# Designing a minibinder against an Asgard oxidase-domain protein

The target is a pyridoxamine 5'-phosphate oxidase N-terminal domain-containing protein from the Asgard group, possibly shown here as a single domain.

Target sequence: MEINPEVKKRINKVLDSQSIAVLGTSNKDEPYSCLVGFAISEDLKELVFATMRQRLKYKNMIANPRVTLMIDDRDTQASDFNDTTSITIVGSAKDMTGNEREKYVSMLLQRQPALTEFVSSEDCAIMRVTVDKIYVVSEFESVVKIGV

Starting binder, 72 residues: GMRERLRRKFEELFREKPEEVKRLVRRFFGIDPDEEFAGMSDEEMGPSLFEFLLSLMDPVELAAFMEAVRRQ

The target site has a largely nonpolar stretch of strands, including Ile20, Leu35, Val36, Ala50 and Met52, and a helical region carrying Pro113, Ala114, Leu115, Glu117 and Phe118. Its charged residues also include Arg55, Lys57, Asp72 and Asp75.

All structures and outcomes here are computed rather than measured, with binding changes taken from how a structure prediction model rates each variant's interface. Every candidate makes replacements in the binder and is compared with the parent sequence, the best design up to that point.

## 1. Positions 58 and 60

Asp58 to Tyr changes a loop residue that hydrogen-bonds to the backbone of target Met52. Val60 to Met changes a helix 4 residue lying against target Ala50, Met52, Leu115 and Phe118.

The pair is predicted to be harmful. Tyr58 touches only target Arg55, and Met60 gains target Thr51 but loses Leu115. Both larger side chains may fit this surface less well.

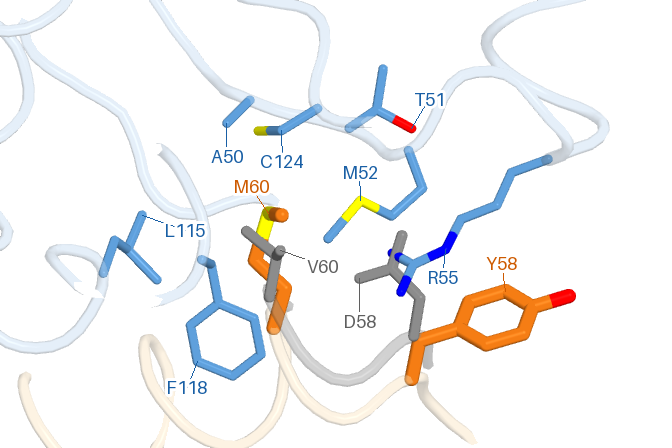
Val60 to Met and Asp58 to Tyr near target Ala50, Met52, Arg55 and Phe118, with old side chains gray, new ones orange and target residues blue. Dashes in these pictures mark polar contacts in a single prediction; only those that persist from model to model count as bonds in the text.

## 2. Positions 27 and 58

Arg27 to Gln, in helix 2, comes with Asp58 to His. The arginine forms a salt bridge with target Asp72 and hydrogen bonds to its backbone and to target Gln18, while Asp58 holds the target's Met52 backbone.

The candidate comes out far behind in the prediction, with no reliable binding pose. Glutamine cannot form a salt bridge, and disturbing two polar anchors together may be too much.

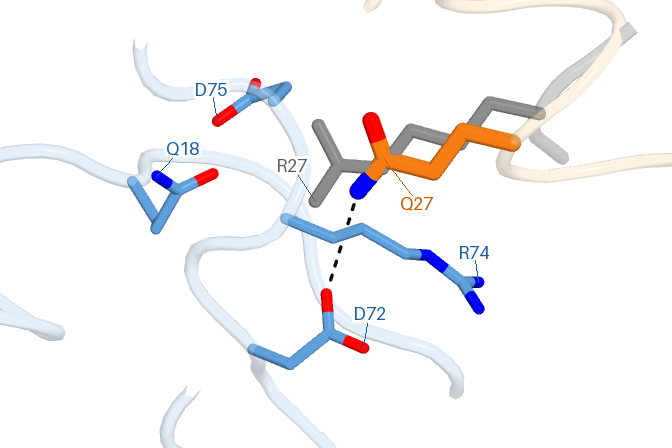
Arg27 to Gln beside target Gln18, Asp72, Arg74 and Asp75.

## 3. Positions 23 and 61

Arg23 to Gln alters a helix 2 residue that grazes target Asp75. Glu61 to Lys reverses the helix 4 charge paired with target Lys57.

This is expected to hurt badly, and the model cannot place the binder with confidence. Repulsion between the new lysine and target Lys57 is a plausible cause, though losing Arg23 may contribute.

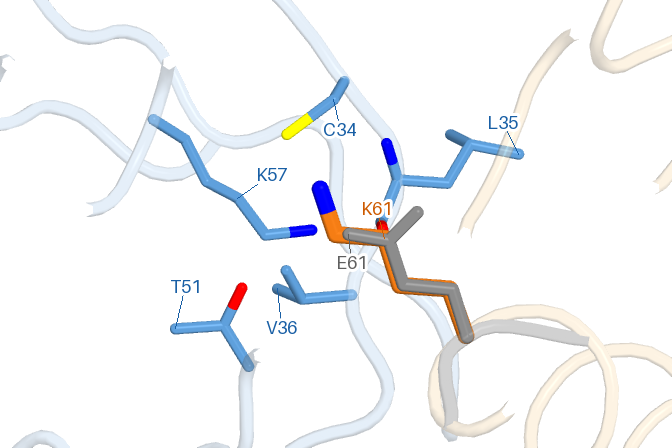
Glu61 to Lys, laid onto the parent's pose, near target Leu35, Val36 and Lys57.

## 4. Positions 28 and 68

Phe28 to Val shrinks a helix 2 side chain covering target Ile20 and Leu35. Ala68 to Glu changes a helix 4 residue that also rests on Ile20.

The result is far inferior by the score, and no dependable pose emerges. Valine probably covers less of this nonpolar patch, while glutamate would push a charge against it.

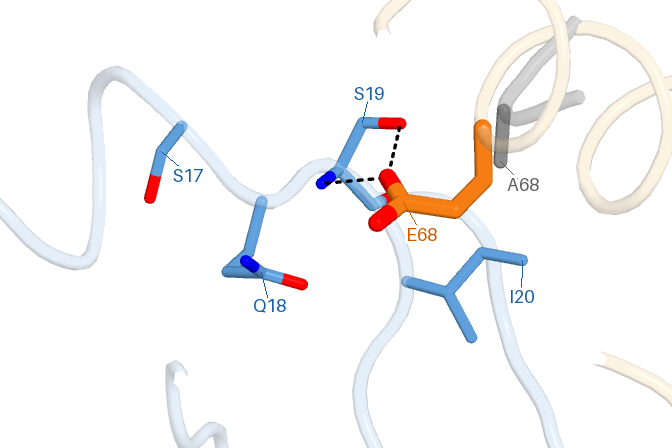
Ala68 to Glu beside target Gln18, Ser19 and Ile20.

## 5. Positions 36 and 63

Glu36 to Leu affects a binder loop residue with no lasting target contact. Ala63 to Ile enlarges a helix 4 residue facing target Phe118.

The prediction puts this candidate behind. Leu36 stays clear of the target, Ile63 adds target Ala114 and Leu115 to its contacts, and binder Arg71 reaches target Ser19. These added contacts do not explain the decline.

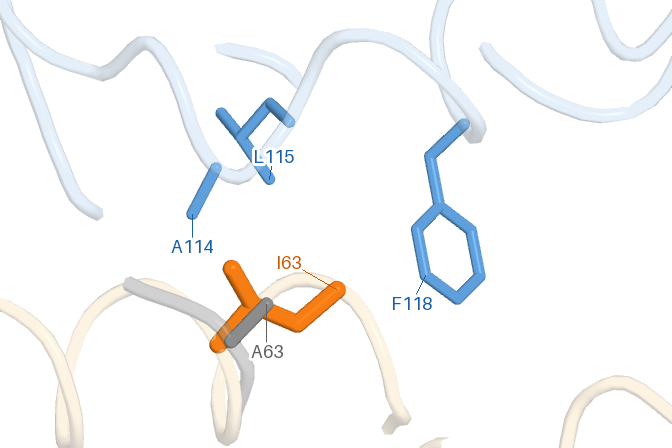
Ala63 to Ile against target Ala114, Leu115 and Phe118.

## 6. Positions 27 and 67

Arg27 to Pro replaces the partner of target Gln18 and Asp72. Glu67 to His changes a helix 4 residue lying on target Pro113 and Ala114.

Together they are predicted to be very harmful, leaving the pose uncertain. Proline cannot supply arginine's polar bonds and may also distort helix 2. The histidine's share is unknown.

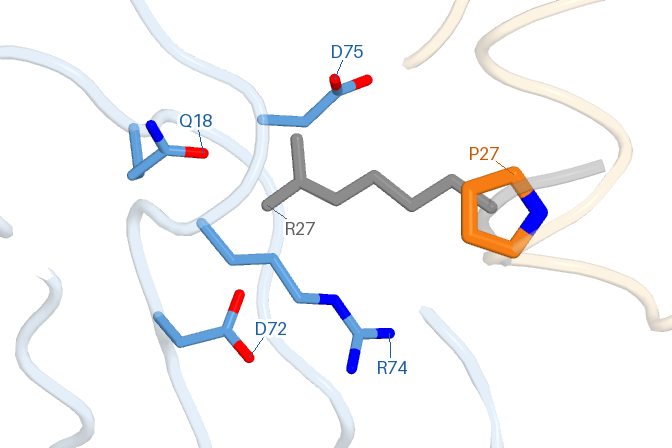
Arg27 to Pro, laid onto the parent's pose, near target Gln18, Asp72 and Asp75.

## 7. Positions 61 and 67

Glu61 to Asn and Glu67 to Gln swap two helix 4 acids for neutral amides. Glu61 pairs with target Lys57, and Glu67 rests on target Pro113 and Ala114.

This candidate comes out ahead in the prediction and becomes the parent sequence. Asn61 touches target Val36 and hydrogen-bonds to the backbone of target Gly37 and Ala50. Gln67 bonds to target Gln112 and the backbone of target Arg111 and Ala114. Elsewhere, binder Met57 reaches target Leu35, and binder Asp58 bonds to target Thr51.

Amides can donate hydrogen bonds as well as accept them, which probably suits exposed backbone better than a carboxylate does. Neither replacement can be credited alone.

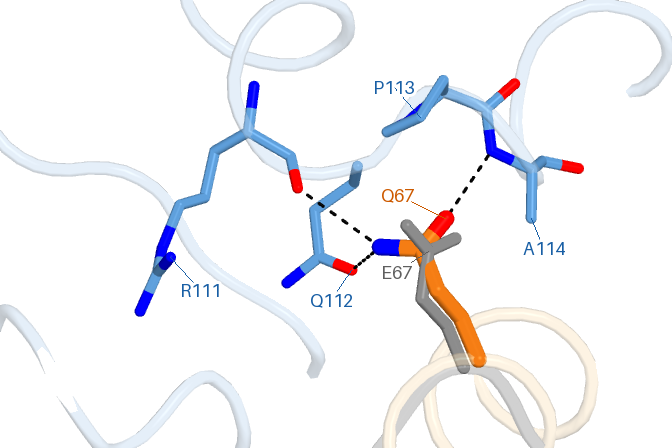
Glu67 to Gln beside target Arg111, Gln112, Pro113 and Ala114.

## 8. Positions 5 and 57

Arg5 to Lys keeps a positive charge in helix 1 opposite target Glu117. Met57 to Phe puts a ring at the binder loop position touching target Leu35.

These replacements are expected to hurt. Yet the salt bridge and the Leu35 contact both survive, and Phe57 adds a hydrogen bond through its backbone to target Arg55. The contacts offer no clear reason for the loss.

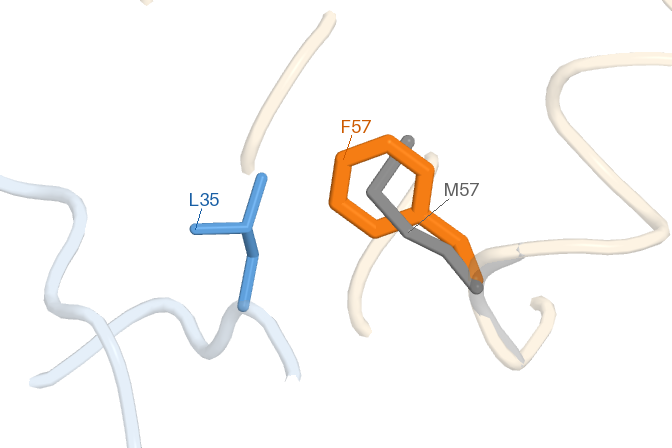
Met57 to Phe next to target Leu35.

## 9. Positions 2 and 61

Met2 to Tyr changes a helix 1 residue on target Phe118. Asn61 to Gln lengthens the amide bonded to the backbone of target Gly37 and Ala50.

By the score, the candidate is greatly inferior. Tyr2 keeps Phe118, but Gln61 bonds instead to target Lys57 and the Leu35 backbone. Binder Leu6 loses target Phe118, and binder Met57 loses target Leu35. One extra carbon may misplace the amide, although the tyrosine could also be responsible.

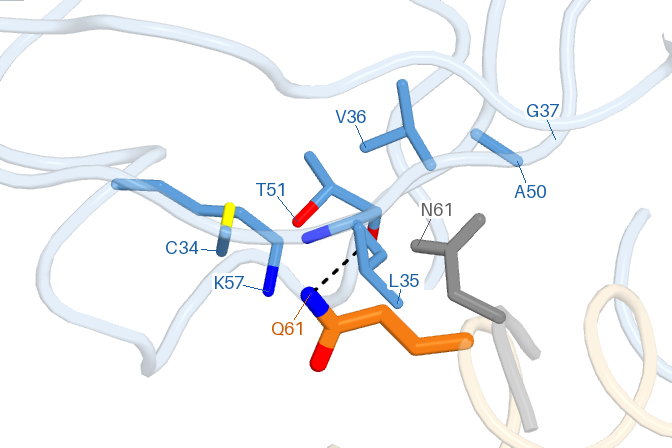
Asn61 to Gln among target Leu35, Val36, Gly37, Ala50 and Lys57.

## 10. Positions 54 and 67

Leu54 to Ala trims a helix 3 residue that only brushes target Arg55. Gln67 to Lys replaces the amide bonded to target Arg111, Gln112 and Ala114.

A large drop is predicted. Ala54 still brushes Arg55, whereas Lys67 touches only Ala114 and makes none of glutamine's hydrogen bonds. Their loss is a likely cause, though trimming the leucine might also loosen the binder's fold.

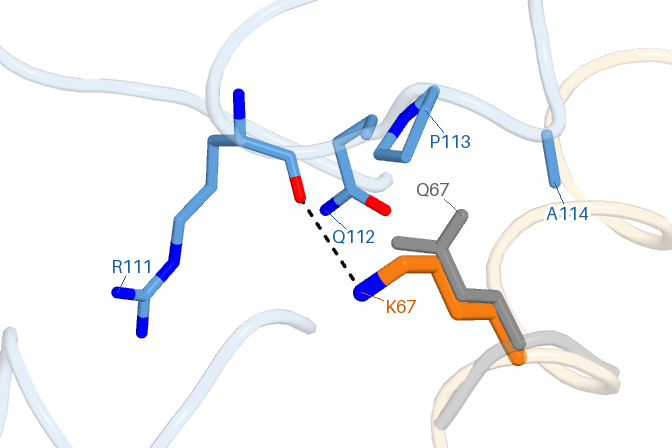
Gln67 to Lys beside target Arg111, Gln112, Pro113 and Ala114.

## 11. Positions 28 and 71

Phe28 to Met removes the ring over target Ile20 and Leu35. Arg71 to Lys changes a helix 4 residue bonded to the backbone of target Arg111.

This pair falls behind in the prediction. Met28 keeps both contacts, though a flexible chain may cover them less well. Lys71 loses the hydrogen bond while remaining near Arg111's positive charge, so it probably keeps the repulsion without the compensation.

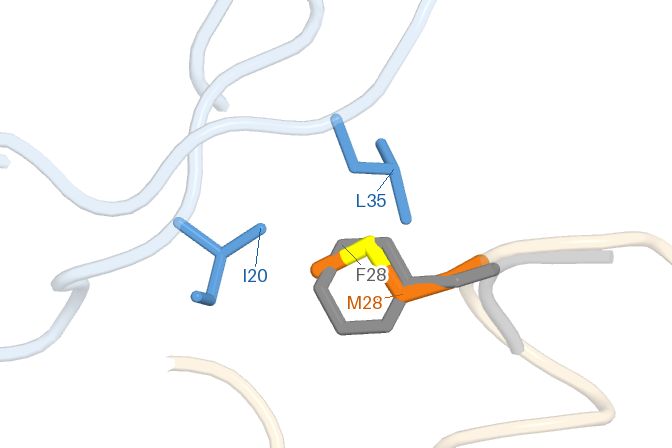
Phe28 to Met over target Ile20 and Leu35.

## 12. Positions 23 and 68

Arg23 to Glu reverses the charge of a residue now hydrogen-bonded to target Thr76. Ala68 to Gly removes the methyl group resting on target Ile20.

The combination is expected to hurt substantially. Glu23 has no stable target partner, and Gly68 just skims target Ser19. An acid probably sits poorly near the target's Asp75 loop, and glycine may weaken helix 4 as well as uncovering Ile20.

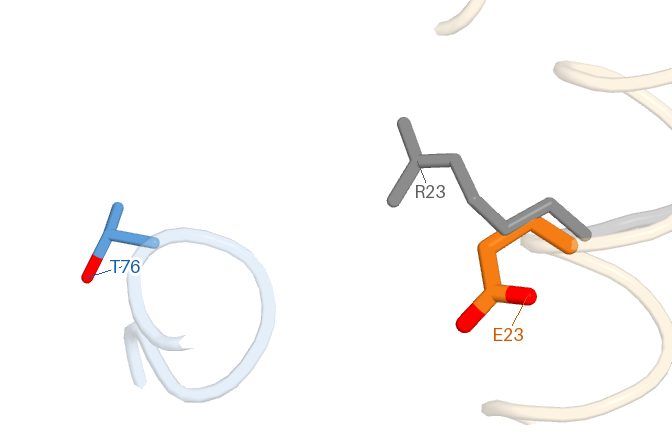
Arg23 to Glu near target Thr76.

## 13. Positions 28 and 57

Phe28 to Tyr adds a hydroxyl to the ring on target Ile20 and Leu35. Binder Met57 to Ile puts a branched side chain at another contact with Leu35.

The candidate is superior by the score, so both replacements enter the parent sequence. They touch the same target residues as before, while binder Arg27 moves away from target Arg74 and binder Pro59 leaves target Phe118. A snugger fit around Leu35 is possible, but the contacts do not establish why the pair gains.

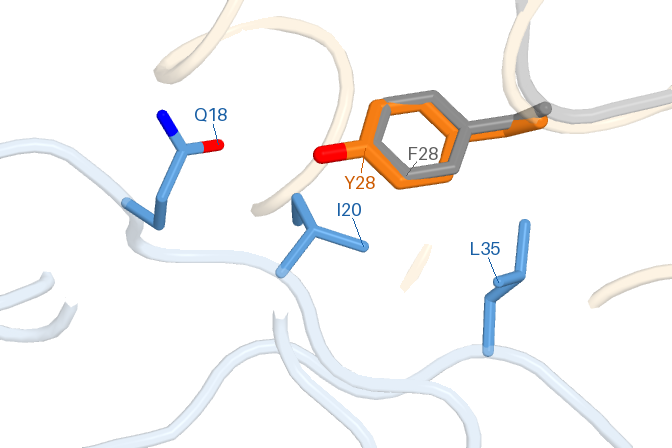
Phe28 to Tyr near target Gln18, Ile20 and Leu35.

## 14. Positions 29 and 65

Phe29 to Ala removes a helix 2 ring lying on target Leu35. Phe65 to Trp enlarges a helix 4 ring that scarcely meets target Ile20.

The changes are predicted to be strongly harmful. Ala29 loses its hold on the target, Trp65 only grazes Ile20 and Leu35, and binder Arg27 slips off target Asp75. The bigger ring apparently cannot make up for the missing one.

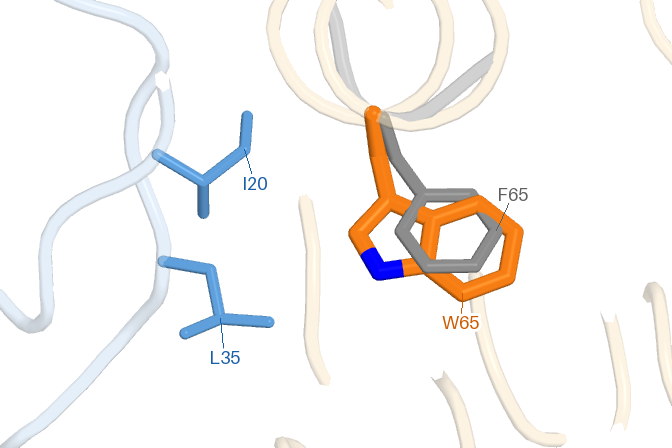
Phe65 to Trp near target Ile20 and Leu35.

## 15. Positions 61 and 67

Asn61 to Glu and Gln67 to Glu restore the original acids. The amides they replace bond to target backbone at Gly37, Ala50, Arg111 and Ala114.

The reversal comes out behind in the prediction. Glu61 regains the salt bridge with target Lys57, but Glu67 touches only target Pro113, and the amides' hydrogen bonds disappear. This supports the inference that the pair of amides offers more here than that salt bridge.

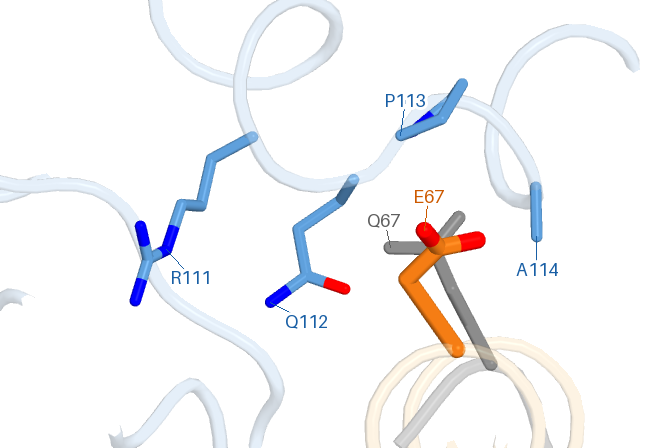
Gln67 to Glu beside target Arg111, Gln112, Pro113 and Ala114.

## 16. Positions 23 and 61

Arg23 to Ser shortens a residue that now forms a salt bridge with target Asp75. Asn61 to Lys replaces the amide bonded to target Gly37 and Ala50.

Severe harm is predicted, and the model finds no convincing pose. As in candidate 3, a lysine near target Lys57 accompanies the loss of Arg23, so the two likely causes cannot be separated.

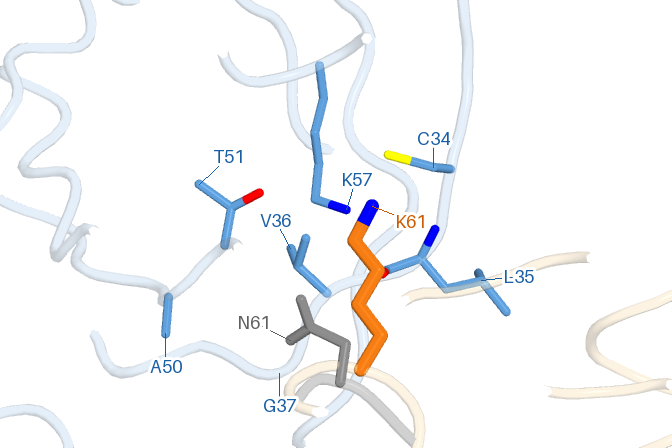
Asn61 to Lys, laid onto the parent's pose, near target Gly37, Ala50 and Lys57.

## 17. Positions 29 and 58

Phe29 to Leu shrinks a contact with target Leu35. Asp58 to Gly removes a side chain that bonds to target Thr51 and the Met52 backbone and now pairs with target Lys57.

The prediction places this candidate far behind. Leu29 still meets Leu35, but Gly58 merely brushes target Arg55, and binder Ile57, Val60 and Asn61 each lose a contact. Asp58 may therefore help seat this whole stretch, though the smaller Leu29 could contribute.

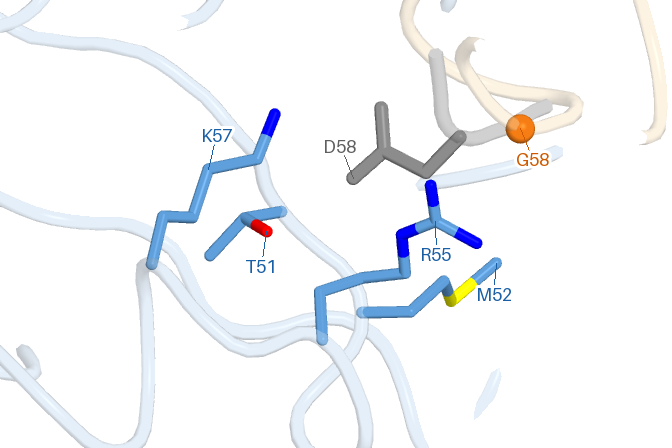
Asp58 to Gly near target Thr51, Met52, Arg55 and Lys57.

## What the target wants from a binder

The best design is candidate 13, carrying Tyr28, Ile57, Asn61 and Gln67. Its modelled interface is confident, and it is far superior to the start by the score.

Final sequence: GMRERLRRKFEELFREKPEEVKRLVRRYFGIDPDEEFAGMSDEEMGPSLFEFLLSLIDPVNLAAFMQAVRRQ

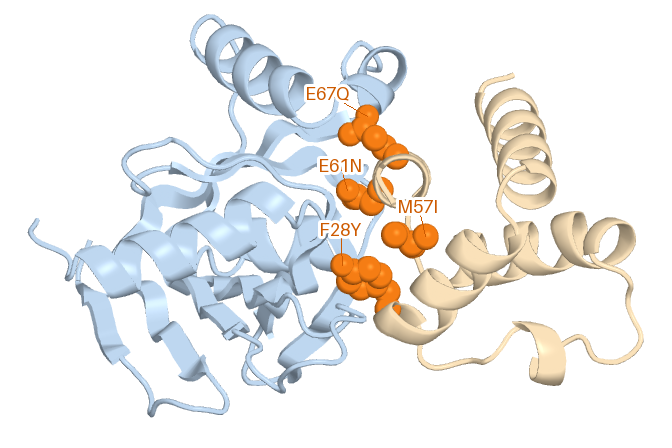
The whole final complex, with the target pale blue, the binder pale orange and side chains that differ from the start as orange spheres.

Because replacements came in pairs, preferences at single positions remain inferences. Over target Ile20 and Leu35, the predictions favor aromatic rings at binder positions 28 and 29, isoleucine at 57 and alanine at 68. Around target Phe118, they favor keeping the binder's compact Val60 and Ala63, alongside Met2 and Leu6.

For exposed target backbone, they favor neutral amides of the right reach: binder Asn61 for Gly37 and Ala50, and binder Gln67 for Arg111 to Ala114. Binder Arg71 adds a further backbone bond. Among the charges, binder Arg23 and Arg27 face target Asp72 and Asp75, binder Arg5 and Lys9 face target Glu117, and binder Asp58 serves target Thr51, Met52 and Lys57.

The predictions argue against lysine at binder position 61 or 67, against small side chains in place of the rings at 28 and 29, and against giving up Arg23, Arg27 or Asp58.